Mutations at the interface of a minibinder with an MBL fold metallo-hydrolase

The starting design is a 79-residue helical minibinder that lays its first two helices and their connecting loop against an MBL fold metallo-hydrolase from Eubacteriales. All structures, and all judgments of whether a mutation strengthens, weakens or maintains binding, are computed rather than measured.

Target sequence: MLNLFCKETENIYRLRVPFENIYTSVFLIISGKGAILVDCATTPKDVDEVISPALKALGFSLKGLRGLVLTHRHGDHAGGLSRILELAPDIEIITDIRTLFDGVCTYPLAGHTEDSIGILDERTNTLISGDGLQGAGVDKYRCYTKTPERYLETLKRIKNDERIENILFSHAYEPWNRDSVHGRKSVLDCLEDCKKYVTERKKQ

Starting design: MRRSSSSSRFLRNIVRLLRSLIGGDYDDGDDGVLFLFSLMAIFFRFLAKRGDDDFDADDRALIREVFELFEEALERMRQ

A model of the two together, with the target as the first chain:
């Protein structure tokens, strides 16, 4: 069964790629200047059998992409990288903070990993968070942090950044099974949930 | 000069990824080691498909930099 990119905003599509008993999201961000893929799932097979066909179904190809953003290097986000580089050697790999398109930039999300980044699309006030933010219920798939102080700093930055009115997560975990939050109140509630889980886990 | 050649873009991608790995204070578990070795595998596969005539001076400088960054990344992971 073929997974397809589903529209999240007028400019952002989500592809849910199976991973264990859940999925990891791959995003496509579109502008008049091209398209950027966000993350690349778990395996070379995911690239060939899920990502490439879903791009084609939406009218894109790996070779036609302007770039690939890696939110971080965990296996379910970066596992298809070798295959993408074989198929699209000209693709630019983006792991740093920069402007991607007018109104679209990578965004610092240190905490889950030190190098975690997301993408802020100001055109729709939407943050793609990778694993940097997750809703209630995240715990056993390394959705926590070994650097809780840095994670709390990131939560504070997002709380103070009023441009962020929507968050698209990479996963949906039981029991809430949500992969996004919409509206400023829901964003703030999500941040409080994240803060609660970090402080109550005492993992560091 | 041939702008954004496939070989040059690939080499710059590898350099960028290695610099990010070295400069990150990222979770040092098995994922970092696996990521480094996957980059090494990709890079050596890239070299194996090509001869010396496929690389200009800029490419050769990038190749040297990749080797230096591999050594630095491996040393960093021993700490």

On binder helix 1, N13 and R16 hydrogen-bond to the target backbone around I93, while S20 and L21 meet target R73. The binder's acidic loop lies beside target E114 and K146. On helix 2, F35 rests against target R73 and L81, I42 sits on target S82, and R45 forms a salt bridge with target E86. Each new design is made from, and compared with, the best so far, called the working design.

R9K + S20E, both in helix 1, is predicted to be neutral. K9 lies against target D90 as the arginine does, keeping a positive charge beside that acid. Position 20 trades a hydrogen bond to target R73 for one to T95. Neither mutation is kept.

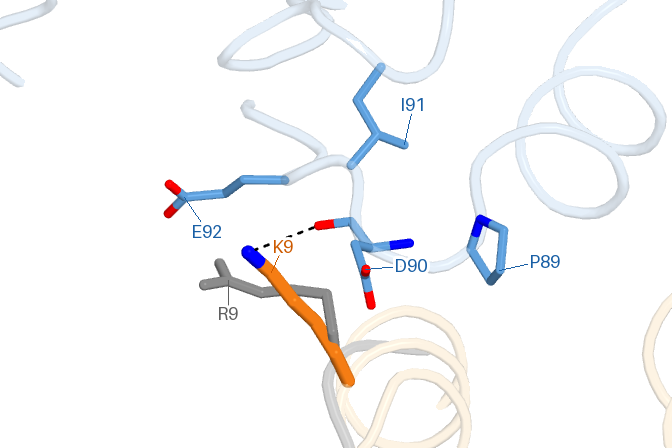
R9K beside target P89, D90, I91 and E92, with the old side chain gray, the new one orange and target residues blue. Only one of the repeated predictions is pictured each time, with dashes for its possible hydrogen bonds; the text counts only contacts that most of the models share.

N13V underperforms in silico and is discarded. The binder's asparagine hydrogen-bonds to the backbone of target I91 and I93, whereas the valine variant cannot be placed reliably on the target. Valine is similar in size but has no polar side-chain atoms, so loss of those bonds is a likely cause.

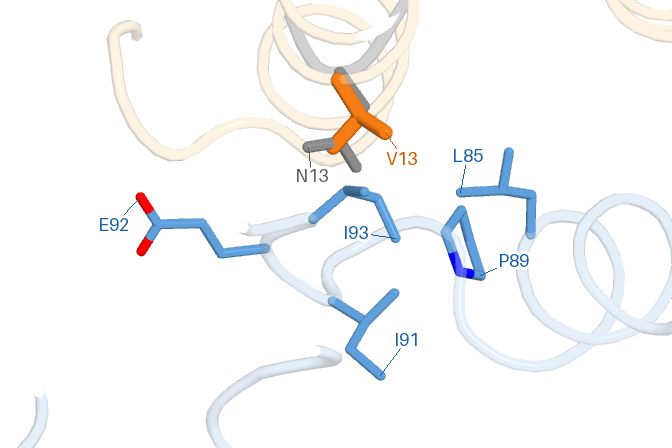
N13V laid onto the earlier design's pose, with target L85, P89, I91, E92 and I93.

N13R is also disfavored by the calculation, again without a dependable binding mode. Arginine can donate hydrogen bonds, but it is long and charged. The site probably needs the reach and geometry of a short amide, and N13 stays.

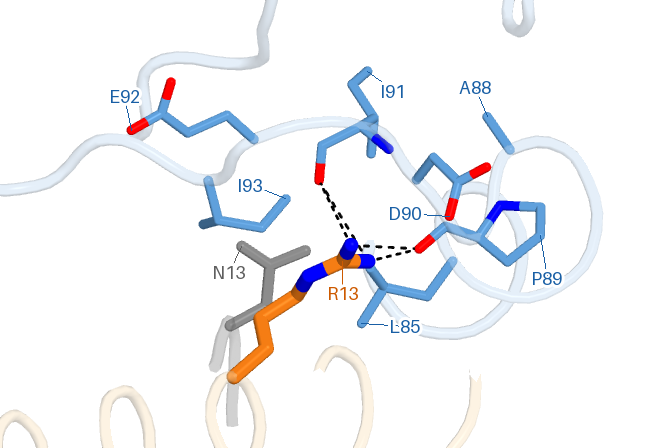
N13R beside target L85 and A88 through I93.

L21T, in helix 1, leaves predicted binding about the same. Leucine leans on target R73, which the shorter threonine only grazes, so this contact appears to contribute little here. The starting design remains the working design.

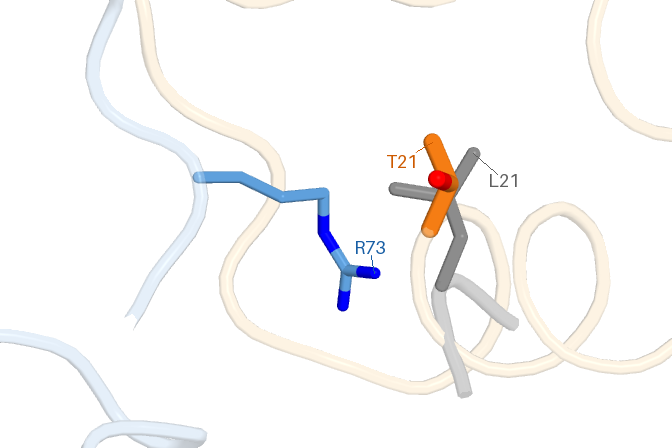
L21T beside target R73.

S6T + S20E is computed to be neutral and is not retained. T6 settles against target P89, which the serine only brushes. E20 gives up the serine's hydrogen bond to target R73 and makes only glancing contact with R73 and T95.

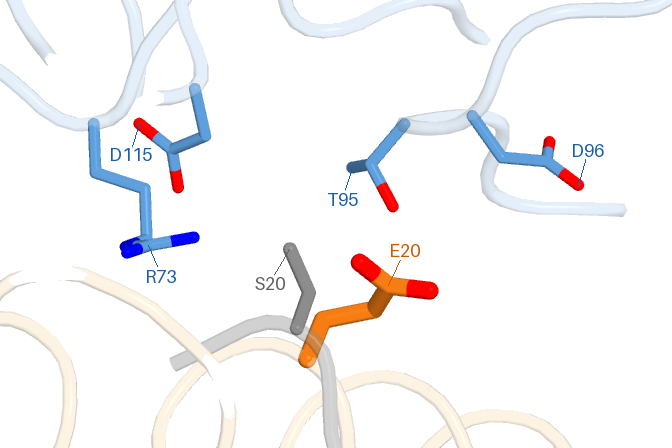
S20E with target R73, T95, D96 and D115.

R16K + S20E outperforms the starting design in silico and becomes the working design. K16 hydrogen-bonds to target T95 in place of the I93 backbone, though it remains near the like charge of target R98. E20 now forms a salt bridge with target R73 and also bonds to T95, while binder Y26 gains a hydrogen bond to R73. Since the earlier S20E pairs are neutral, the benefit may come from the smaller lysine or from the two residues acting together, one helical turn apart.

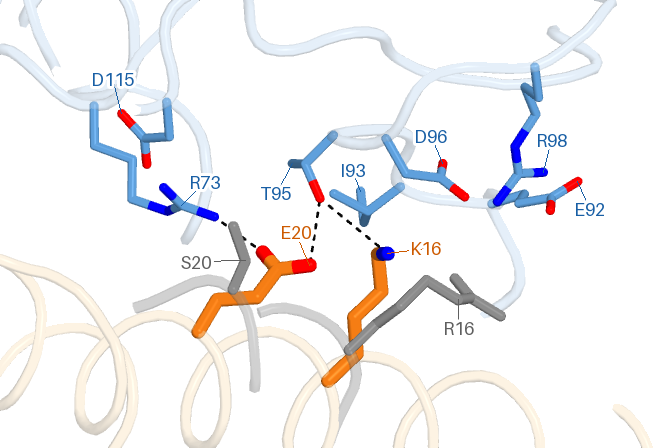
R16K + S20E with target R73, I93, T95, R98 and their neighbors.

With E20Q + S38A, the design is less likely to bind, by the model, and both mutations are dropped. The uncharged Q20 keeps the hydrogen bond to target T95 but loses the salt bridge to R73, and binder Y26 loses its bond to that arginine too. In helix 2, position 38 scarcely reaches target S82 with either side chain. Neither mutation can be blamed individually.

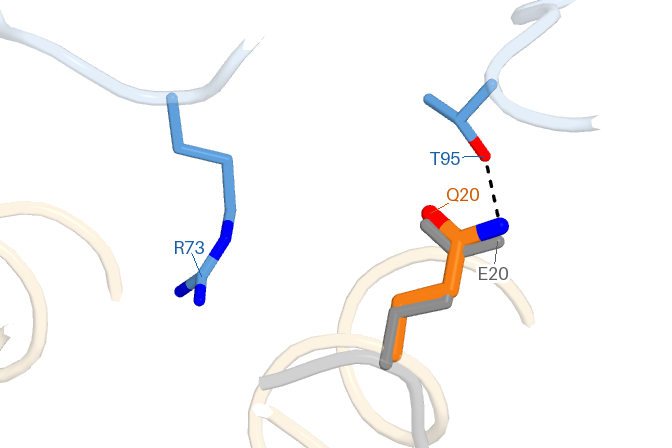
E20Q with target R73 and T95.

E20Q + F35Y performs on a par with the working design in silico and is not adopted. Y35 covers target R73 and L81 as phenylalanine does. Q20 again lacks the salt bridge, but here it makes a backbone hydrogen bond with target R73 as well as bonding to T95. The charge at position 20 therefore seems dispensable in some settings.

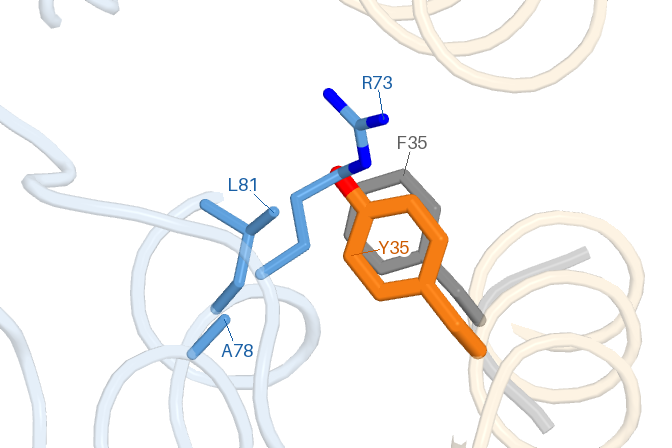
F35Y with target R73, A78 and L81.

I42H is predicted to be strongly deleterious and is rejected. In the working design, I42 nestles against S82, L85 and E86 on a target helix; with histidine, no reliable complex emerges. The larger, polar ring probably fits poorly where an aliphatic side chain meets this surface.

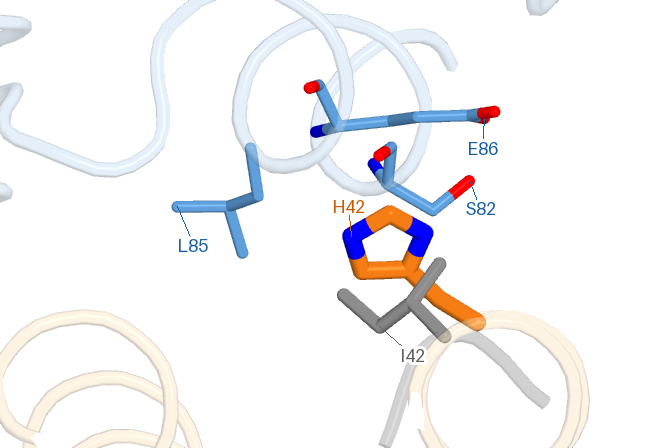
I42H with target S82, L85 and E86.

The loop mutation D27Q makes little difference to computed binding, so D27 stays. Glutamine hydrogen-bonds to target K146, where aspartate simply lies against it. Binder Y26 loses its hydrogen bond to target R73 and binder F35 its packing there, which may offset any gain.

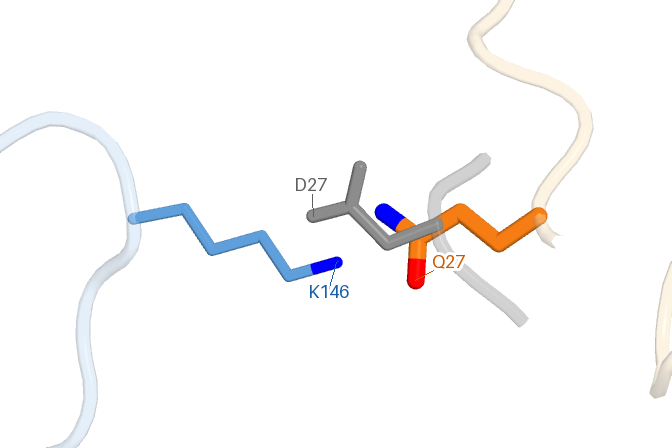
D27Q beside target K146, with the old binder laid onto the new pose.

N13L + E20Q underperforms by a wide margin in silico and is discarded. The variant has no trustworthy placement on the target. Leucine cannot reproduce the asparagine's hydrogen bond to the backbone of target I91, which fits the other results at position 13, although removing the E20 salt bridge to target R73 may add to the loss.

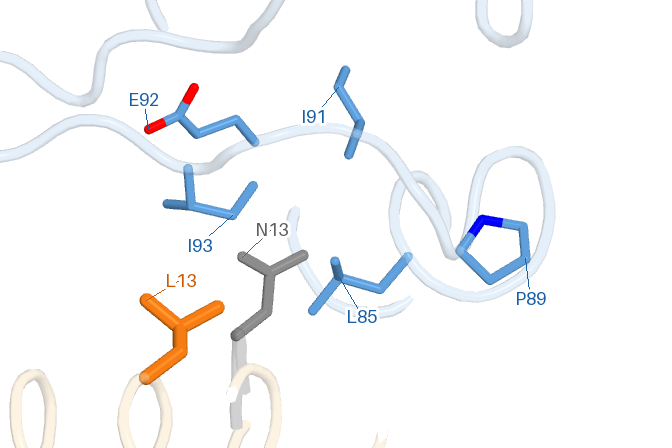
N13L with target L85, P89, I91, E92 and I93.

R9H + D27Y + R45N is computed to be unfavorable and is set aside. H9 adds a hydrogen bond to target D90, but Y27 loses contact with target K146, and the short, neutral N45 cannot maintain the salt bridge to target E86. Removing these complementary charges plausibly outweighs the new bond, though the individual effects are unresolved.

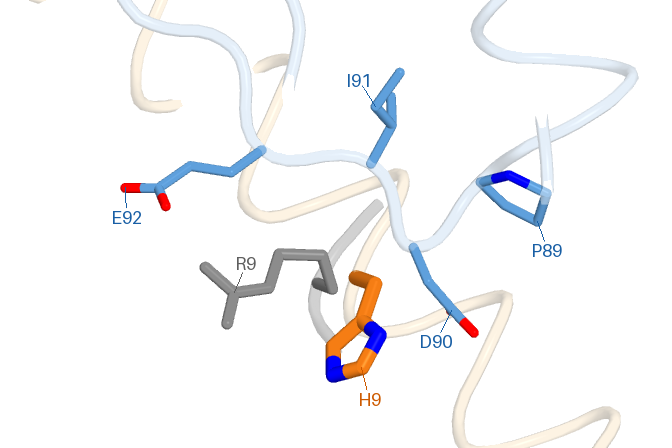
R9H with target P89, D90, I91 and E92.

Y26D is favored by the calculation and joins the working design. The tyrosine lies against target R73 and hydrogen-bonds to it, whereas the aspartate only skims target K146. The benefit seems indirect: binder D28 now takes over the salt bridge with R73 from binder E20. Removing the bulky ring may let the acidic loop approach this arginine more comfortably.

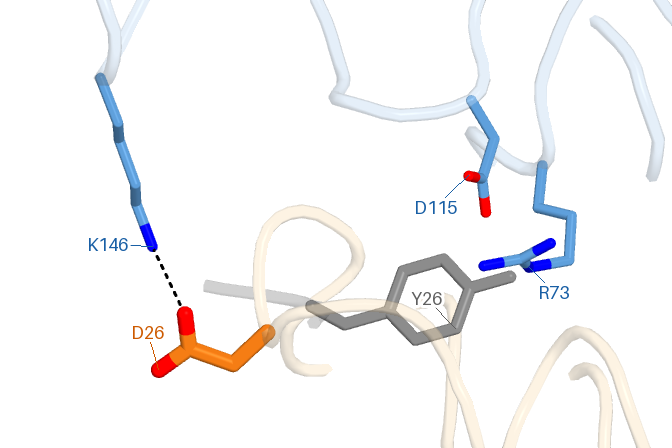
Y26D with target R73, D115 and K146.

For D25E + L39I, the predicted effect is neutral, and neither is carried forward. Lengthening the loop acid leaves it against target E114 with the same charge mismatch. Position 39 in helix 2 stays at the fringe of the interface, with leucine grazing target L85 and isoleucine grazing L81 and L85.

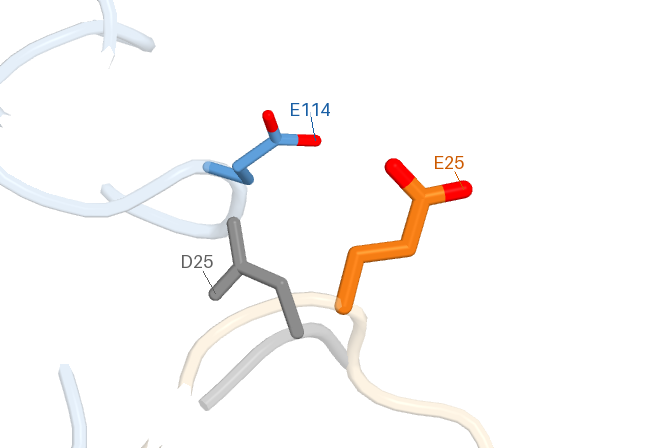
D25E beside target E114.

I42V is predicted to be beneficial and is kept. Valine retains contact with target S82 and E86 but draws back from L85. Elsewhere, binder L21 comes to rest on target R73, and binder D26 moves near the like charge of target E114. Taken with the histidine result, this suggests that a compact aliphatic residue lets the binder seat better.

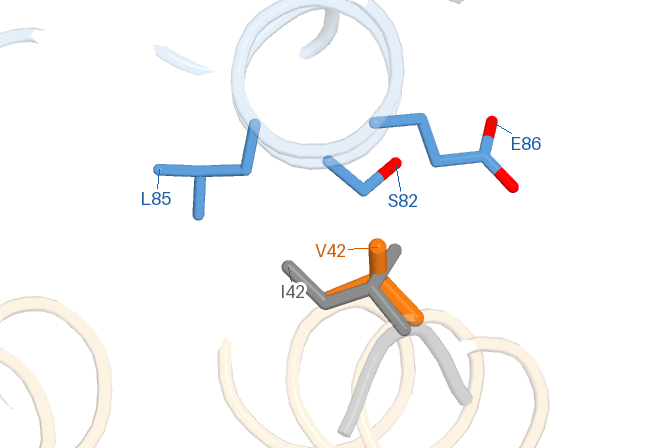
I42V with target S82, L85 and E86.

G24S + F35Y + S38G outperforms the working design in silico and replaces it. In the loop, where glycine hardly reaches target D115, S24 hydrogen-bonds to both R73 and D115. Y35 preserves the ring's contacts with target R73, A78 and L81, and position 38 remains marginal to target S82. The serine's new bonds offer the most direct explanation, especially as the earlier F35Y pair is neutral, but no design isolates G24S.

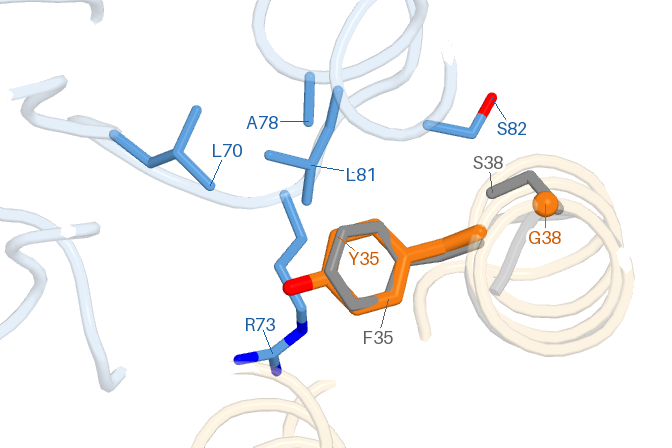
F35Y + S38G with target L70, R73, A78, L81 and S82.

S6L + N13L + D26Q is disfavored by the calculation and is not kept. L6 loses the serine's close contact with target D90. L13 still touches target I93 but makes no hydrogen bonds to the I91 and I93 backbone. Q26 stays against target T113 and E114 and relieves a charge mismatch, yet lacks the bonds that D26 by now makes to the backbone of target E114 and D115. Lost backbone bonding is a plausible cause, consistent with every other replacement of N13.

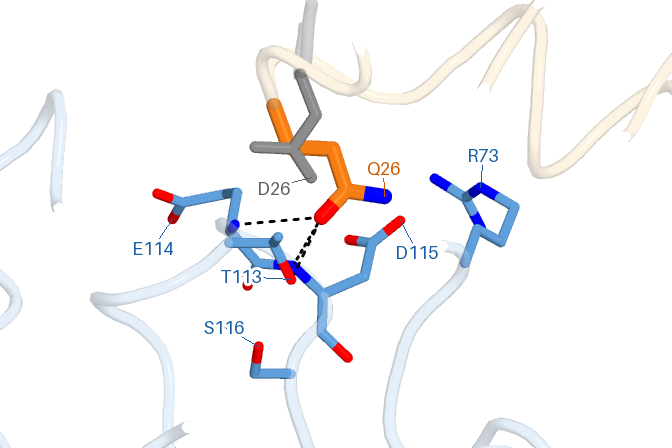
D26Q with target R73 and T113 through S116.

V66I is computed to be neutral, and V66 is retained. This helix 3 position has no persistent contact with the target in either form. Binder K16 loses its hydrogen bond to the backbone of target I93 without evident cost.

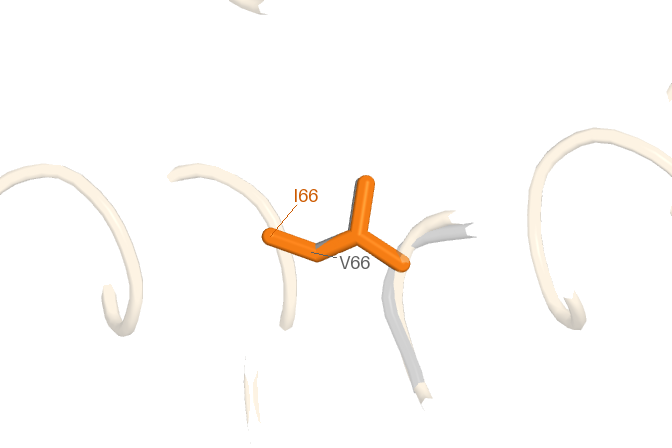
V66I, with no target residue close enough to be drawn.

The best design overall carries R16K + S20E + G24S + Y26D + F35Y + S38G + I42V. It far outperforms the starting design in silico, and its interface is predicted with confidence.

Final design: MRRSSSSSRFLRNIVKLLRELIGSDDDDGDDGVLYLFGLMAVFFRFLAKRGDDDFDADDRALIREVFELFEEALERMRQ

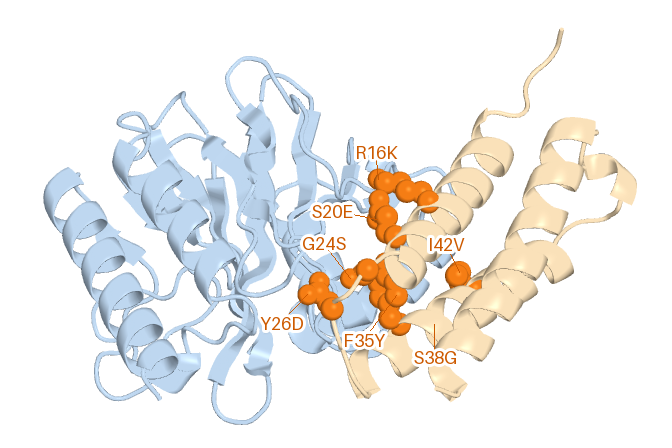
The final complex, with the target pale blue, the binder pale orange and side chains that differ from the start as orange spheres.

Against this target, the predictions favor a binder that hydrogen-bonds to exposed loop backbone. The clearest preference is for asparagine at position 13, facing target I91 and I93; every design with valine, leucine or arginine there fares worse. Farther along helix 1, lysine at 16 and glutamate at 20 are favored as a pair, both bonding to target T95.

In the loop, the favored design uses short polar and acidic side chains: S24 bridges target R73 and D115, D26 bonds to the backbone of target E114 and D115, and D27 and D28 pair with target K146 and R73, respectively. On helix 2, it has an aromatic ring at 35, where phenylalanine and tyrosine make similar contacts, a small aliphatic residue at 42, and arginine at 45 opposite target E86. The predictions argue against replacing N13, against tyrosine at 26 or histidine at 42, and, more tentatively, against removing the charges at 27 and 45 together.